User: The target is a DUF192 domain-containing protein from Burkholderiales.

Target sequence: MVGVALAPLRLHRALSFKARLLGLHARPRLSPEQGLWLYPCRAVHTFGLAYDIDVVFLDAGLRVLKVHASLGPGRMAFCLRASSVVELHGGYCMGNPYYSNAIRQALVE

Starting minibinder: NDEELIIEVLNYIFEGGGSSEFADKIEEKISEEDLDKFFVGKEVSEEFQKKFYEIADKYEDADLEDEKERKKYAKALAALFVKFDIF

Predicted structure:
Amino acid sequence: MVGVALAPLRLHRALSFKARLLGLHARPRLSPEQGLWLYPCRAVHTFGLAYDIDVVFLDAGLRVLKVHASLGPGRMAFCLRASSVVELHGGYCMGNPYYSNAIRQALVE
Amino acid sequence: NDEELIIEVLNYIFEGGGSSEFADKIEEKISEEDLDKFFVGKEVSEEFQKKFYEIADKYEDADLEDEKERKKYAKALAALFVKFDIF
Repeated sequence: MVGVALAPLRLHRALSFKARLLGLHARPRLSPEQGLWLYPCRAVHTFGLAYDIDVVFLDAGLRVLKVHASLGPGRMAFCLRASSVVELHGGYCMGNPYYSNAIRQALVE
Repeated sequence: NDEELIIEVLNYIFEGGGSSEFADKIEEKISEEDLDKFFVGKEVSEEFQKKFYEIADKYEDADLEDEKERKKYAKALAALFVKFDIF
């Protein structure tokens, strides 16, 4: 179904080293329409989290390189060619097949 | 040897700038698929996670645009990885 109206994805930005290092640890749990964009970034971790997240690695053109759906606590993930990473509510990508477009729209706004 | 590889990987990860040439060089030594087996496929202990944040706090003010400071941080983390037998 194309054109179904969905709540826009809102991406908080983690641009400082401290913000990128802490990721979601220093934040309240994301709602389904919220995410965290980490830039510049090639790796994330779920240290100190008690829930799964979706992790999306992007290239410099904001194209998706790699996705880890429902990455559990106490893990690390990386993508050697990534320029940035988006952390999303666990299950977001499965439930929102147009997640790549939602991410790109959230970042250009 | 393994520690040296870990340092190279972490230094590149923390650099922030994208150079496919450096990614190619790392991938010649260890594939991204193999790295995923060690990191994505393994849950690290709570003790490791605590010490990870302790090192992060120690380097909180580091300028990771400075290669020398970035490598110091990468070395500290690599030592932690080796201590906990992450690879």

All structures and binding outcomes here are computational predictions, with no assay behind them.

The first mutant carries L35F, K42D, E43D and Q49E. Binder Leu35 packs on target Phe78, Lys42 grazes and Glu43 contacts target Gly74 and Arg75, and Gln49 meets target Phe47 and the Gly48 backbone. Is the set positive, negative or null for affinity?

Reply: Negative, the predictions say, so the starting design remains the current lead. Phe35 and Glu49 keep their predecessors' contacts, while Asp42 and Asp43 only brush the target. Shortening residue 43 may cost packing, though no substitution is tested alone.

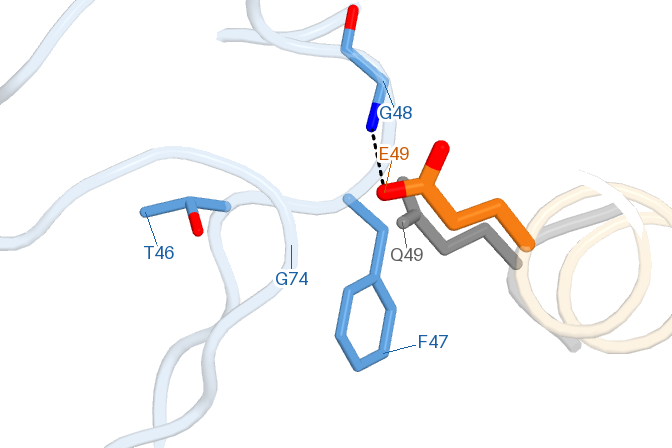
Q49E near target Phe47 and Gly48, with the old side chain gray, the new one orange and target residues blue. Each close-up shows one of several predicted models, with close polar atoms joined by dashes; the text goes by what most predictions agree on, which may be fewer bonds.

User: Binder Ala23 touches target Arg81, Leu35 and Phe39 cover target Phe78, Phe39 also reaches Met76, and Glu60 pairs with target Lys18. Following A23W, L35V, F39I and E60Q, how does binding compare with the current lead?

Reply: It is predicted to be far worse. Val35 and Ile39 still touch Phe78, but Trp23 shifts to target Leu80, and the salt bridges at binder positions 24 and 60 disappear. Lost charge pairing and smaller hydrophobic side chains could both contribute.

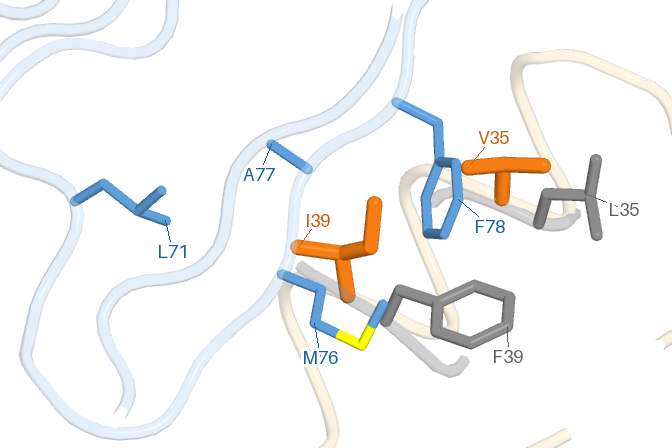
F39I and L35V beside target Met76, Ala77 and Phe78.

User: Binder Gly41 and Lys42 skim target Arg75. Phe52 and Tyr53 pack on target His45 and Phe47, also reaching Leu21 and His25 respectively. What happens to affinity with G41D, K42L, F52I and Y53F?

Reply: Predicted affinity falls sharply. No reliable bound arrangement emerges, so there are no new contacts to explain the drop.

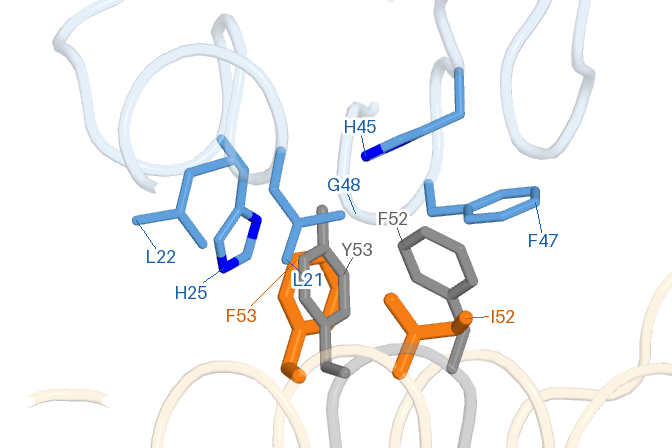
Y53F and F52I with target Leu21, His25, His45 and Phe47.

User: Binder Ser19 and Lys42 hardly touch the target, while Glu32 pairs with target Lys66 and hydrogen-bonds to the Leu80 backbone. If we swap in S19D, E32D and K42E, does the binder hold on any differently?

Reply: Not really, as modelled, and the current lead stays. Asp32 keeps both interactions, suggesting that a shorter acid can serve here. Asp19 and Glu42 remain peripheral.

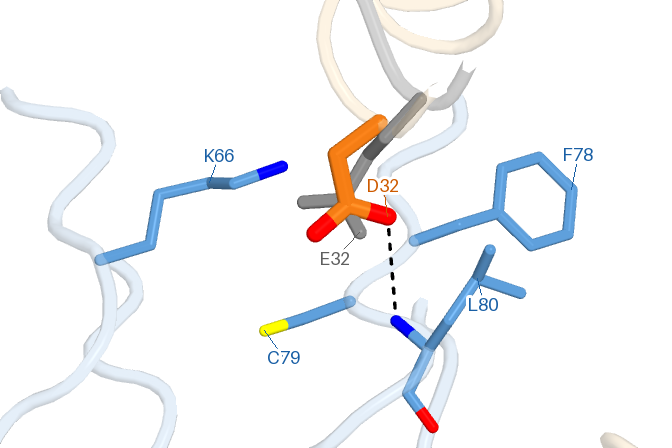
E32D beside target Lys66, Cys79 and Leu80.

User: Binder Tyr12 packs and hydrogen-bonds with target Arg42 and Leu80, and Ser20 grazes target Arg81. Glu43 and Val44 lie against target Gly74, with Arg75 and Phe47 as their respective other partners. How would you rate Y12E, S20D, E43K and V44M?

Reply: Most likely null for predicted affinity, so none is kept. Glu12 gives up nearly all the tyrosine's contacts, but Asp20 gains a salt bridge to Arg81, Lys43 adds target Pro73, and Met44 retains Phe47. Gains and losses may cancel.

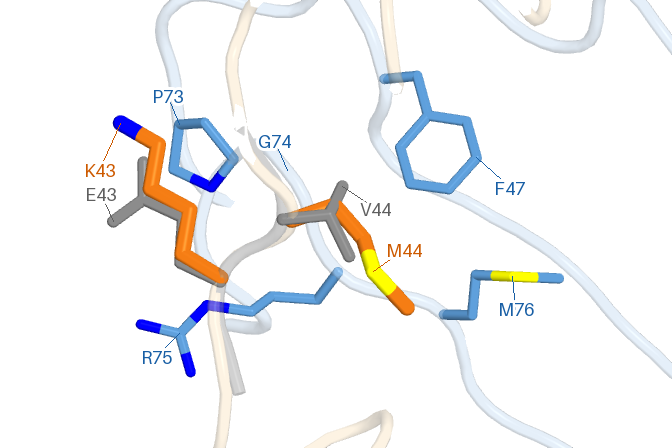
E43K and V44M near target Phe47, Pro73, Gly74 and Arg75.

User: Binder Gly41 brushes target Arg75, and Val44 packs on target Phe47 while bonding backbone to backbone with Gly74. How does a G41E, V44D mutant compare?

Reply: It is expected to bind worse than the current lead. Neither acid makes lasting contact, and binder Val40 loses its hold on target His68 and Arg75. A charge probably suits the Phe47 surface poorly, though replacing the flexible glycine may also matter.

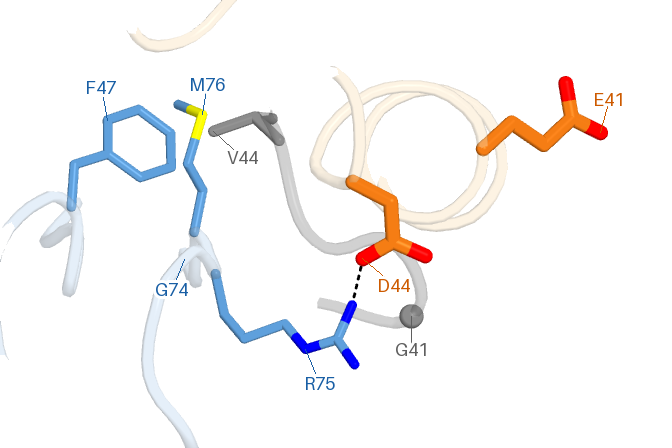
V44D and G41E near target Phe47, Gly74 and Arg75.

User: Binder Tyr12 engages target Arg42 and Leu80, Asp36 pairs with target Lys66, Tyr53 contacts target His25, His45 and Phe47, and Ala56 touches target Leu21. What do Y12S, D36E, Y53L and A56Y do to affinity?

Reply: Computed affinity falls. Glu36 keeps its salt bridge and Tyr56 spreads onto target Lys18 and Leu22, but Ser12 retains only a backbone bond to Arg42, and Leu53 loses His45 and the bond to Phe47's backbone. Removing the original rings plausibly outweighs the added packing.

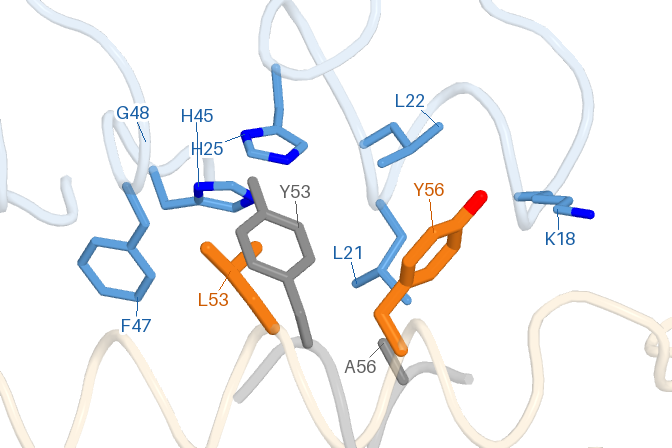
Y53L and A56Y among target Lys18, Leu21, Leu22, His25, His45 and Phe47.

User: Binder Ile13 packs on target Ala43 and Phe78, and Gln49 touches target Phe47 and bonds to the Gly48 backbone. Do I13L and Q49H change the grip?

Reply: Yes, the predicted grip loosens. Leu13 keeps the same partners, while His49 packs without the hydrogen bond. Binder Val40 also loses its backbone bond to target Met76. These small changes don't single out a cause.

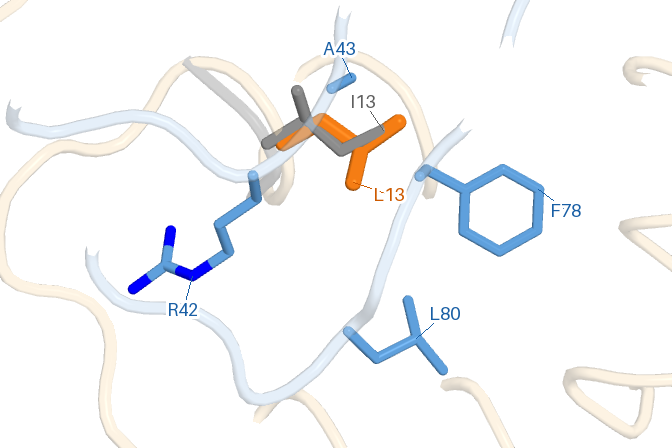
I13L beside target Ala43 and Phe78.

User: Binder Leu35 rests on target Phe78, and Lys42 skims target Gly74 and Arg75. Positive, negative or null for L35E with K42Q?

Reply: Negative for predicted affinity. Gln42 stays marginal, Glu35 lets go of the target, and binder Glu32 loses its Lys66 salt bridge. The likeliest explanation is that a carboxylate cannot replace leucine against an aromatic ring.

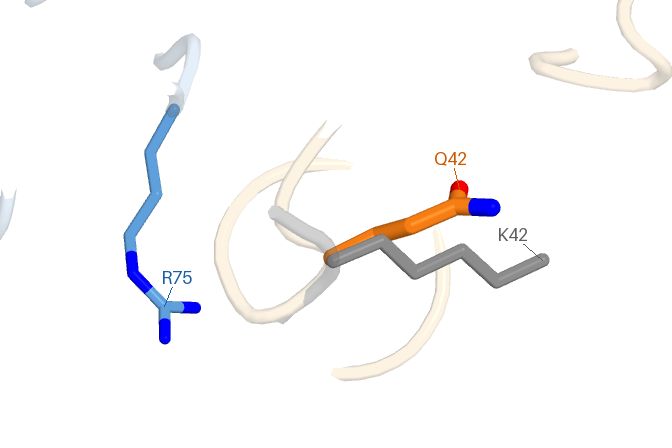
K42Q near target Arg75.

User: Binder Ile13 touches target Ala43 and Phe78, Ala23 and Asp24 meet target Arg81, and Asp36 pairs with target Lys66. After I13L, A23I, D24L and D36E, how does binding compare?

Reply: It is modelled as comparable, leaving the current lead unchanged. Leu13 keeps its partners and Leu24 forfeits the salt bridge. Ile23 adds target Leu80 and Glu36 adds Phe78, packing that may compensate.

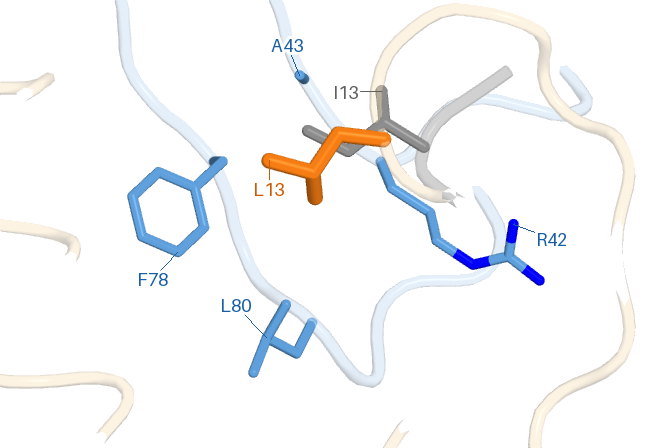
I13L near target Arg42, Ala43, Phe78 and Leu80.

User: Binder Glu15 grazes target Arg42, Asp57 has no lasting contact, and Tyr73 packs on target Phe17. What happens with E15N, D57E and Y73F?

Reply: Predicted affinity rises, and this mutant becomes the current lead. Asn15 makes a backbone hydrogen bond with Arg42, Glu57 stays off the target, and Phe73 keeps Phe17. Better loop anchoring or a less polar ring against Phe17 could explain the gain.

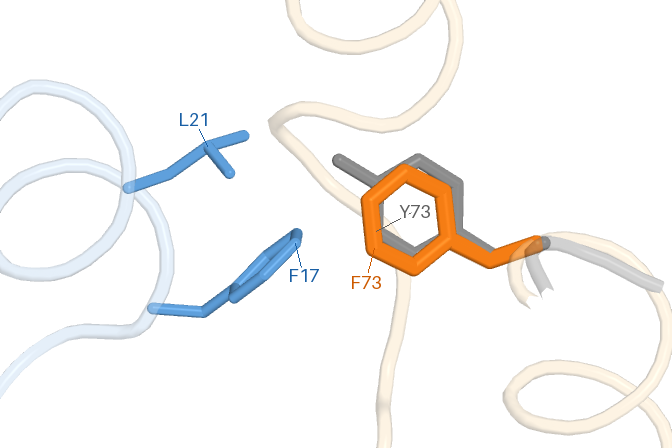
Y73F beside target Phe17 and Leu21.

User: In that binder, Tyr12 engages target Arg42 and Leu80, Gly16 skims target Pro40, Val40 packs on target His68 and Ala77, and Tyr53 covers target Leu22, His25, His45 and Phe47. Does it hold differently with Y12K, G16N, V40D and Y53K?

Reply: Yes, it is predicted to hold far less well. Asn16 touches Pro40, and Asp40 bonds with target Lys66, His68 and Phe78. However, Lys12 keeps only a backbone bond and Lys53 merely brushes His25. The new polar contacts apparently cannot replace the aromatic packing.

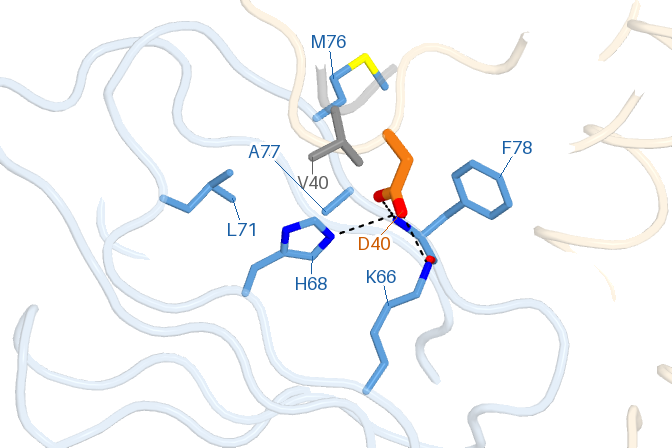
V40D among target Lys66, His68, Ala77 and Phe78.

User: Binder Ile13 now only grazes target Arg42, Ala43 and Phe78, while Phe73 packs on target Phe17. How do you rate I13H with F73Y?

Reply: Negative, by prediction. His13 packs on target Cys41 and Ala43, and Tyr73 keeps Phe17, but binder Asn15 and Gly18 lose their backbone bonds to Arg42. Histidine may displace that loop, although the restored hydroxyl could also count.

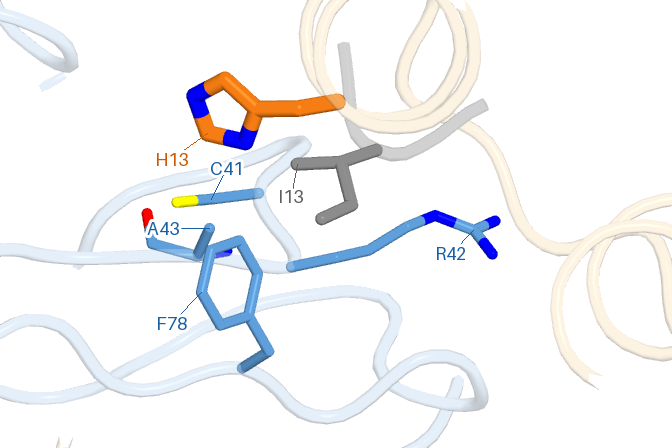
I13H near target Cys41, Arg42 and Ala43.

User: Binder Glu32 pairs with target Lys66 and contacts Phe78 and Leu80, while Tyr53 spans target Leu22, His25, His45 and Phe47. How does E32K with Y53N compare?

Reply: Modelled binding is worse than the current lead's. Lys32 disengages, binder Asp36 also loses Lys66, and Asn53 scarcely reaches His45 and Phe47. Like charges probably repel at one site, while the other loses a broad ring.

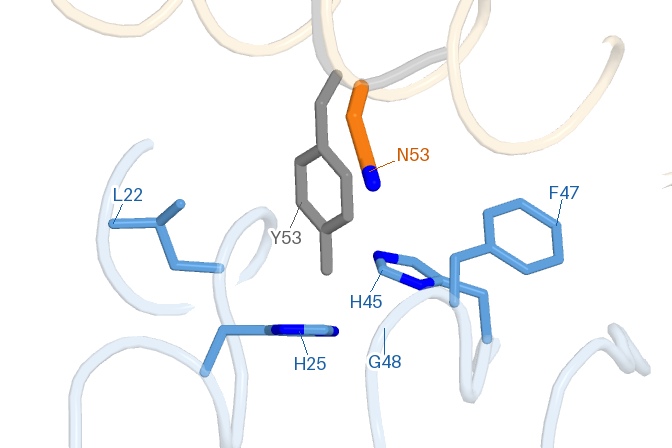
Y53N facing target His25, His45 and Phe47.

User: Binder Gly16 skims target Pro40 and Arg42, Ala23 packs on target Leu80 and Arg81, Tyr53 sits against target His25, His45 and Phe47, and Ala56 touches target Leu21. What happens to affinity with G16P, A23V, Y53F and A56E?

Reply: It rises in the predictions, making this the current lead. Pro16 and Val23 keep the same neighbours. Phe53 packs on those same rings without the bond to Phe47's backbone, suggesting that the hydroxyl is dispensable. Glu56 adds a hydrogen bond to His45, and proline may stiffen the loop, but the credit cannot be divided.

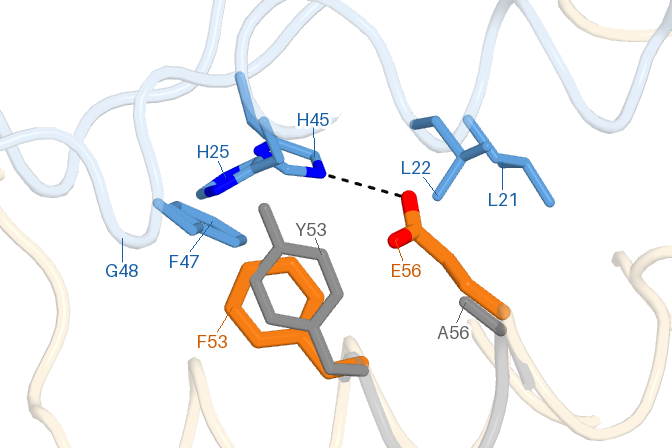
Y53F and A56E beside target Leu21, His25, His45 and Phe47.

User: Binder Ile13 now bonds through its backbone to target Arg42 and packs on Arg42, Phe78 and Leu80. Ser20 grazes target Arg81, and Ala62 target Phe17. Do I13F, S20L and A62E alter the hold?

Reply: Yes, it is expected to weaken. Leu20 packs on Arg81 and Glu62 stays marginal, while Phe13 trades Arg42 for target Ala43. The bulkier ring may pull the backbone from its bonding position.

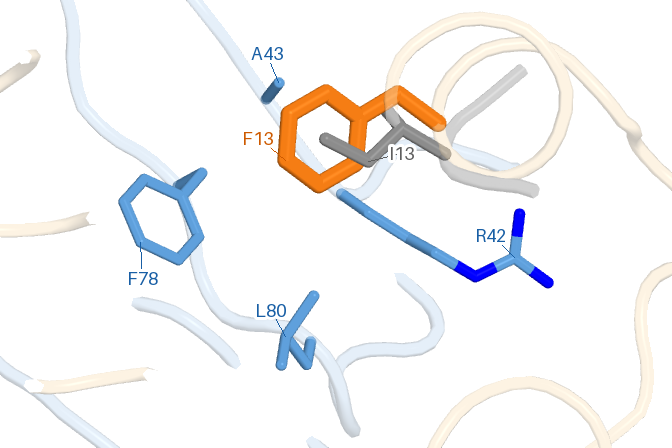
I13F among target Arg42, Ala43, Phe78 and Leu80.

User: Binder Val44 packs on target Phe47 and bonds to the Gly74 backbone, and Leu64 touches target Phe17. Are V44F and L64P positive, negative or null?

Reply: Positive for predicted affinity, and both enter the current lead. Phe44 keeps valine's contacts and extends to target Arg75 and Met76, while Pro64 stays on Phe17. The larger ring probably fills spare room, though proline may help by restraining its loop.

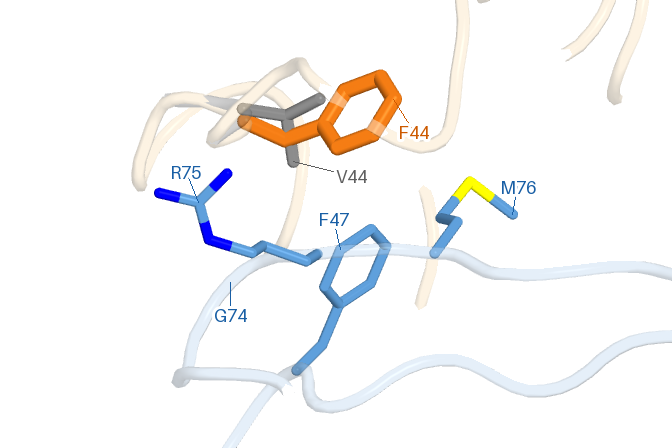
V44F against target Phe47, Gly74, Arg75 and Met76.

User: Binder Val40 packs on target His68, and Phe52 on target His45, Phe47 and Met76. How does binding compare after V40P and F52M?

Reply: It is computed to be far worse. The binder's Pro40 loses steady contact, Met52 no longer reaches Met76, and binder Ile13 and Asn15 lose their bonds to target Arg42. Proline may distort the helix, and methionine covers less than the ring did.

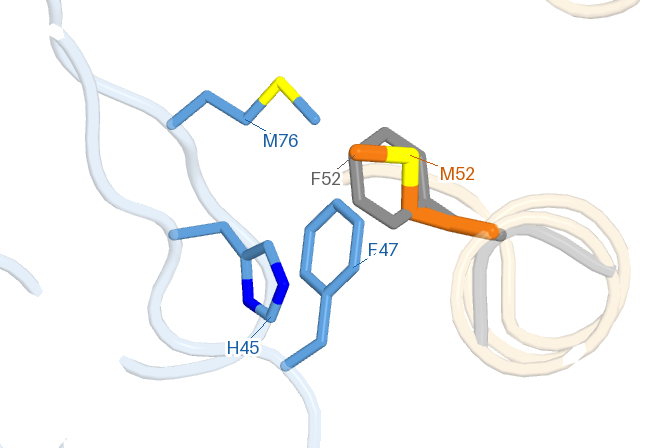
F52M near target His45, Phe47 and Met76.

User: Binder Asn15 has a backbone bond with target Arg42, and Val23 packs on target Leu80 and Arg81. What do N15W and V23I do to affinity?

Reply: Predicted affinity drops steeply. Trp15 turns to target Phe17, which binder Phe73 loses, and neither residue 13 nor 15 still bonds to Arg42. Ile23 keeps only Arg81. Since isoleucine appeared there in an earlier neutral mutant, tryptophan rearranging the loop seems the likelier cause.

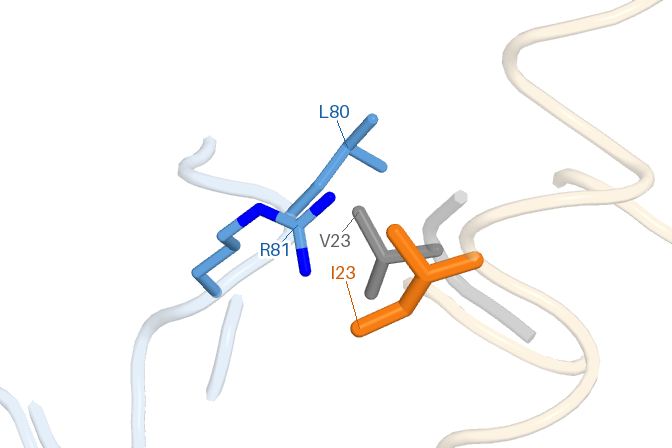
V23I beside target Leu80 and Arg81.

User: Which design is best overall, and what does this target want?

Reply: The best carries E15N, G16P, A23V, V44F, Y53F, A56E, D57E, L64P and Y73F. It is predicted to bind far better than the start, with a confidently modelled interface.

Final sequence: NDEELIIEVLNYIFNPGGSSEFVDKIEEKISEEDLDKFFVGKEFSEEFQKKFFEIEEKYEDADPEDEKERKKFAKALAALFVKFDIF

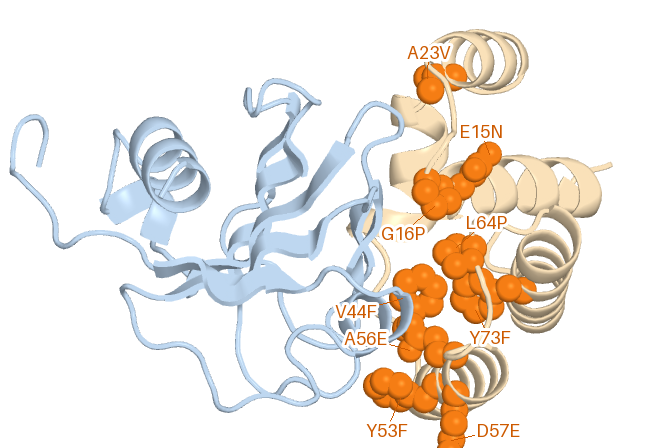
The final complex, with the target pale blue, the binder pale orange and side chains that differ from the start as orange spheres.

The predictions favor aromatic binder residues at 44, 52 and 53, covering target His25, His45, Phe47 and Met76, with Glu56 bonding to His45. They also favor hydrophobic side chains elsewhere: binder Leu35 and Phe39 on target Phe78, Val40 on His68, Val23 on Leu80, and Pro64 and Phe73 on Phe17.

Acids suit the target's basic residues, with binder 32 and 36 facing Lys66, 24 and 27 facing Arg81, and 60 facing Lys18. Binder Tyr12, Ile13 and Asn15 supply backbone bonds to target Arg42, although Tyr12 and Asp24 were each replaced in mutants without a net predicted loss.

Most substitutions came in groups, so the cautions are inferences. The predictions favor avoiding bulky rings at binder 13 and 15, acids at 35 and 44, lysine at 32, proline at 40, and nonaromatic side chains at 52 and 53.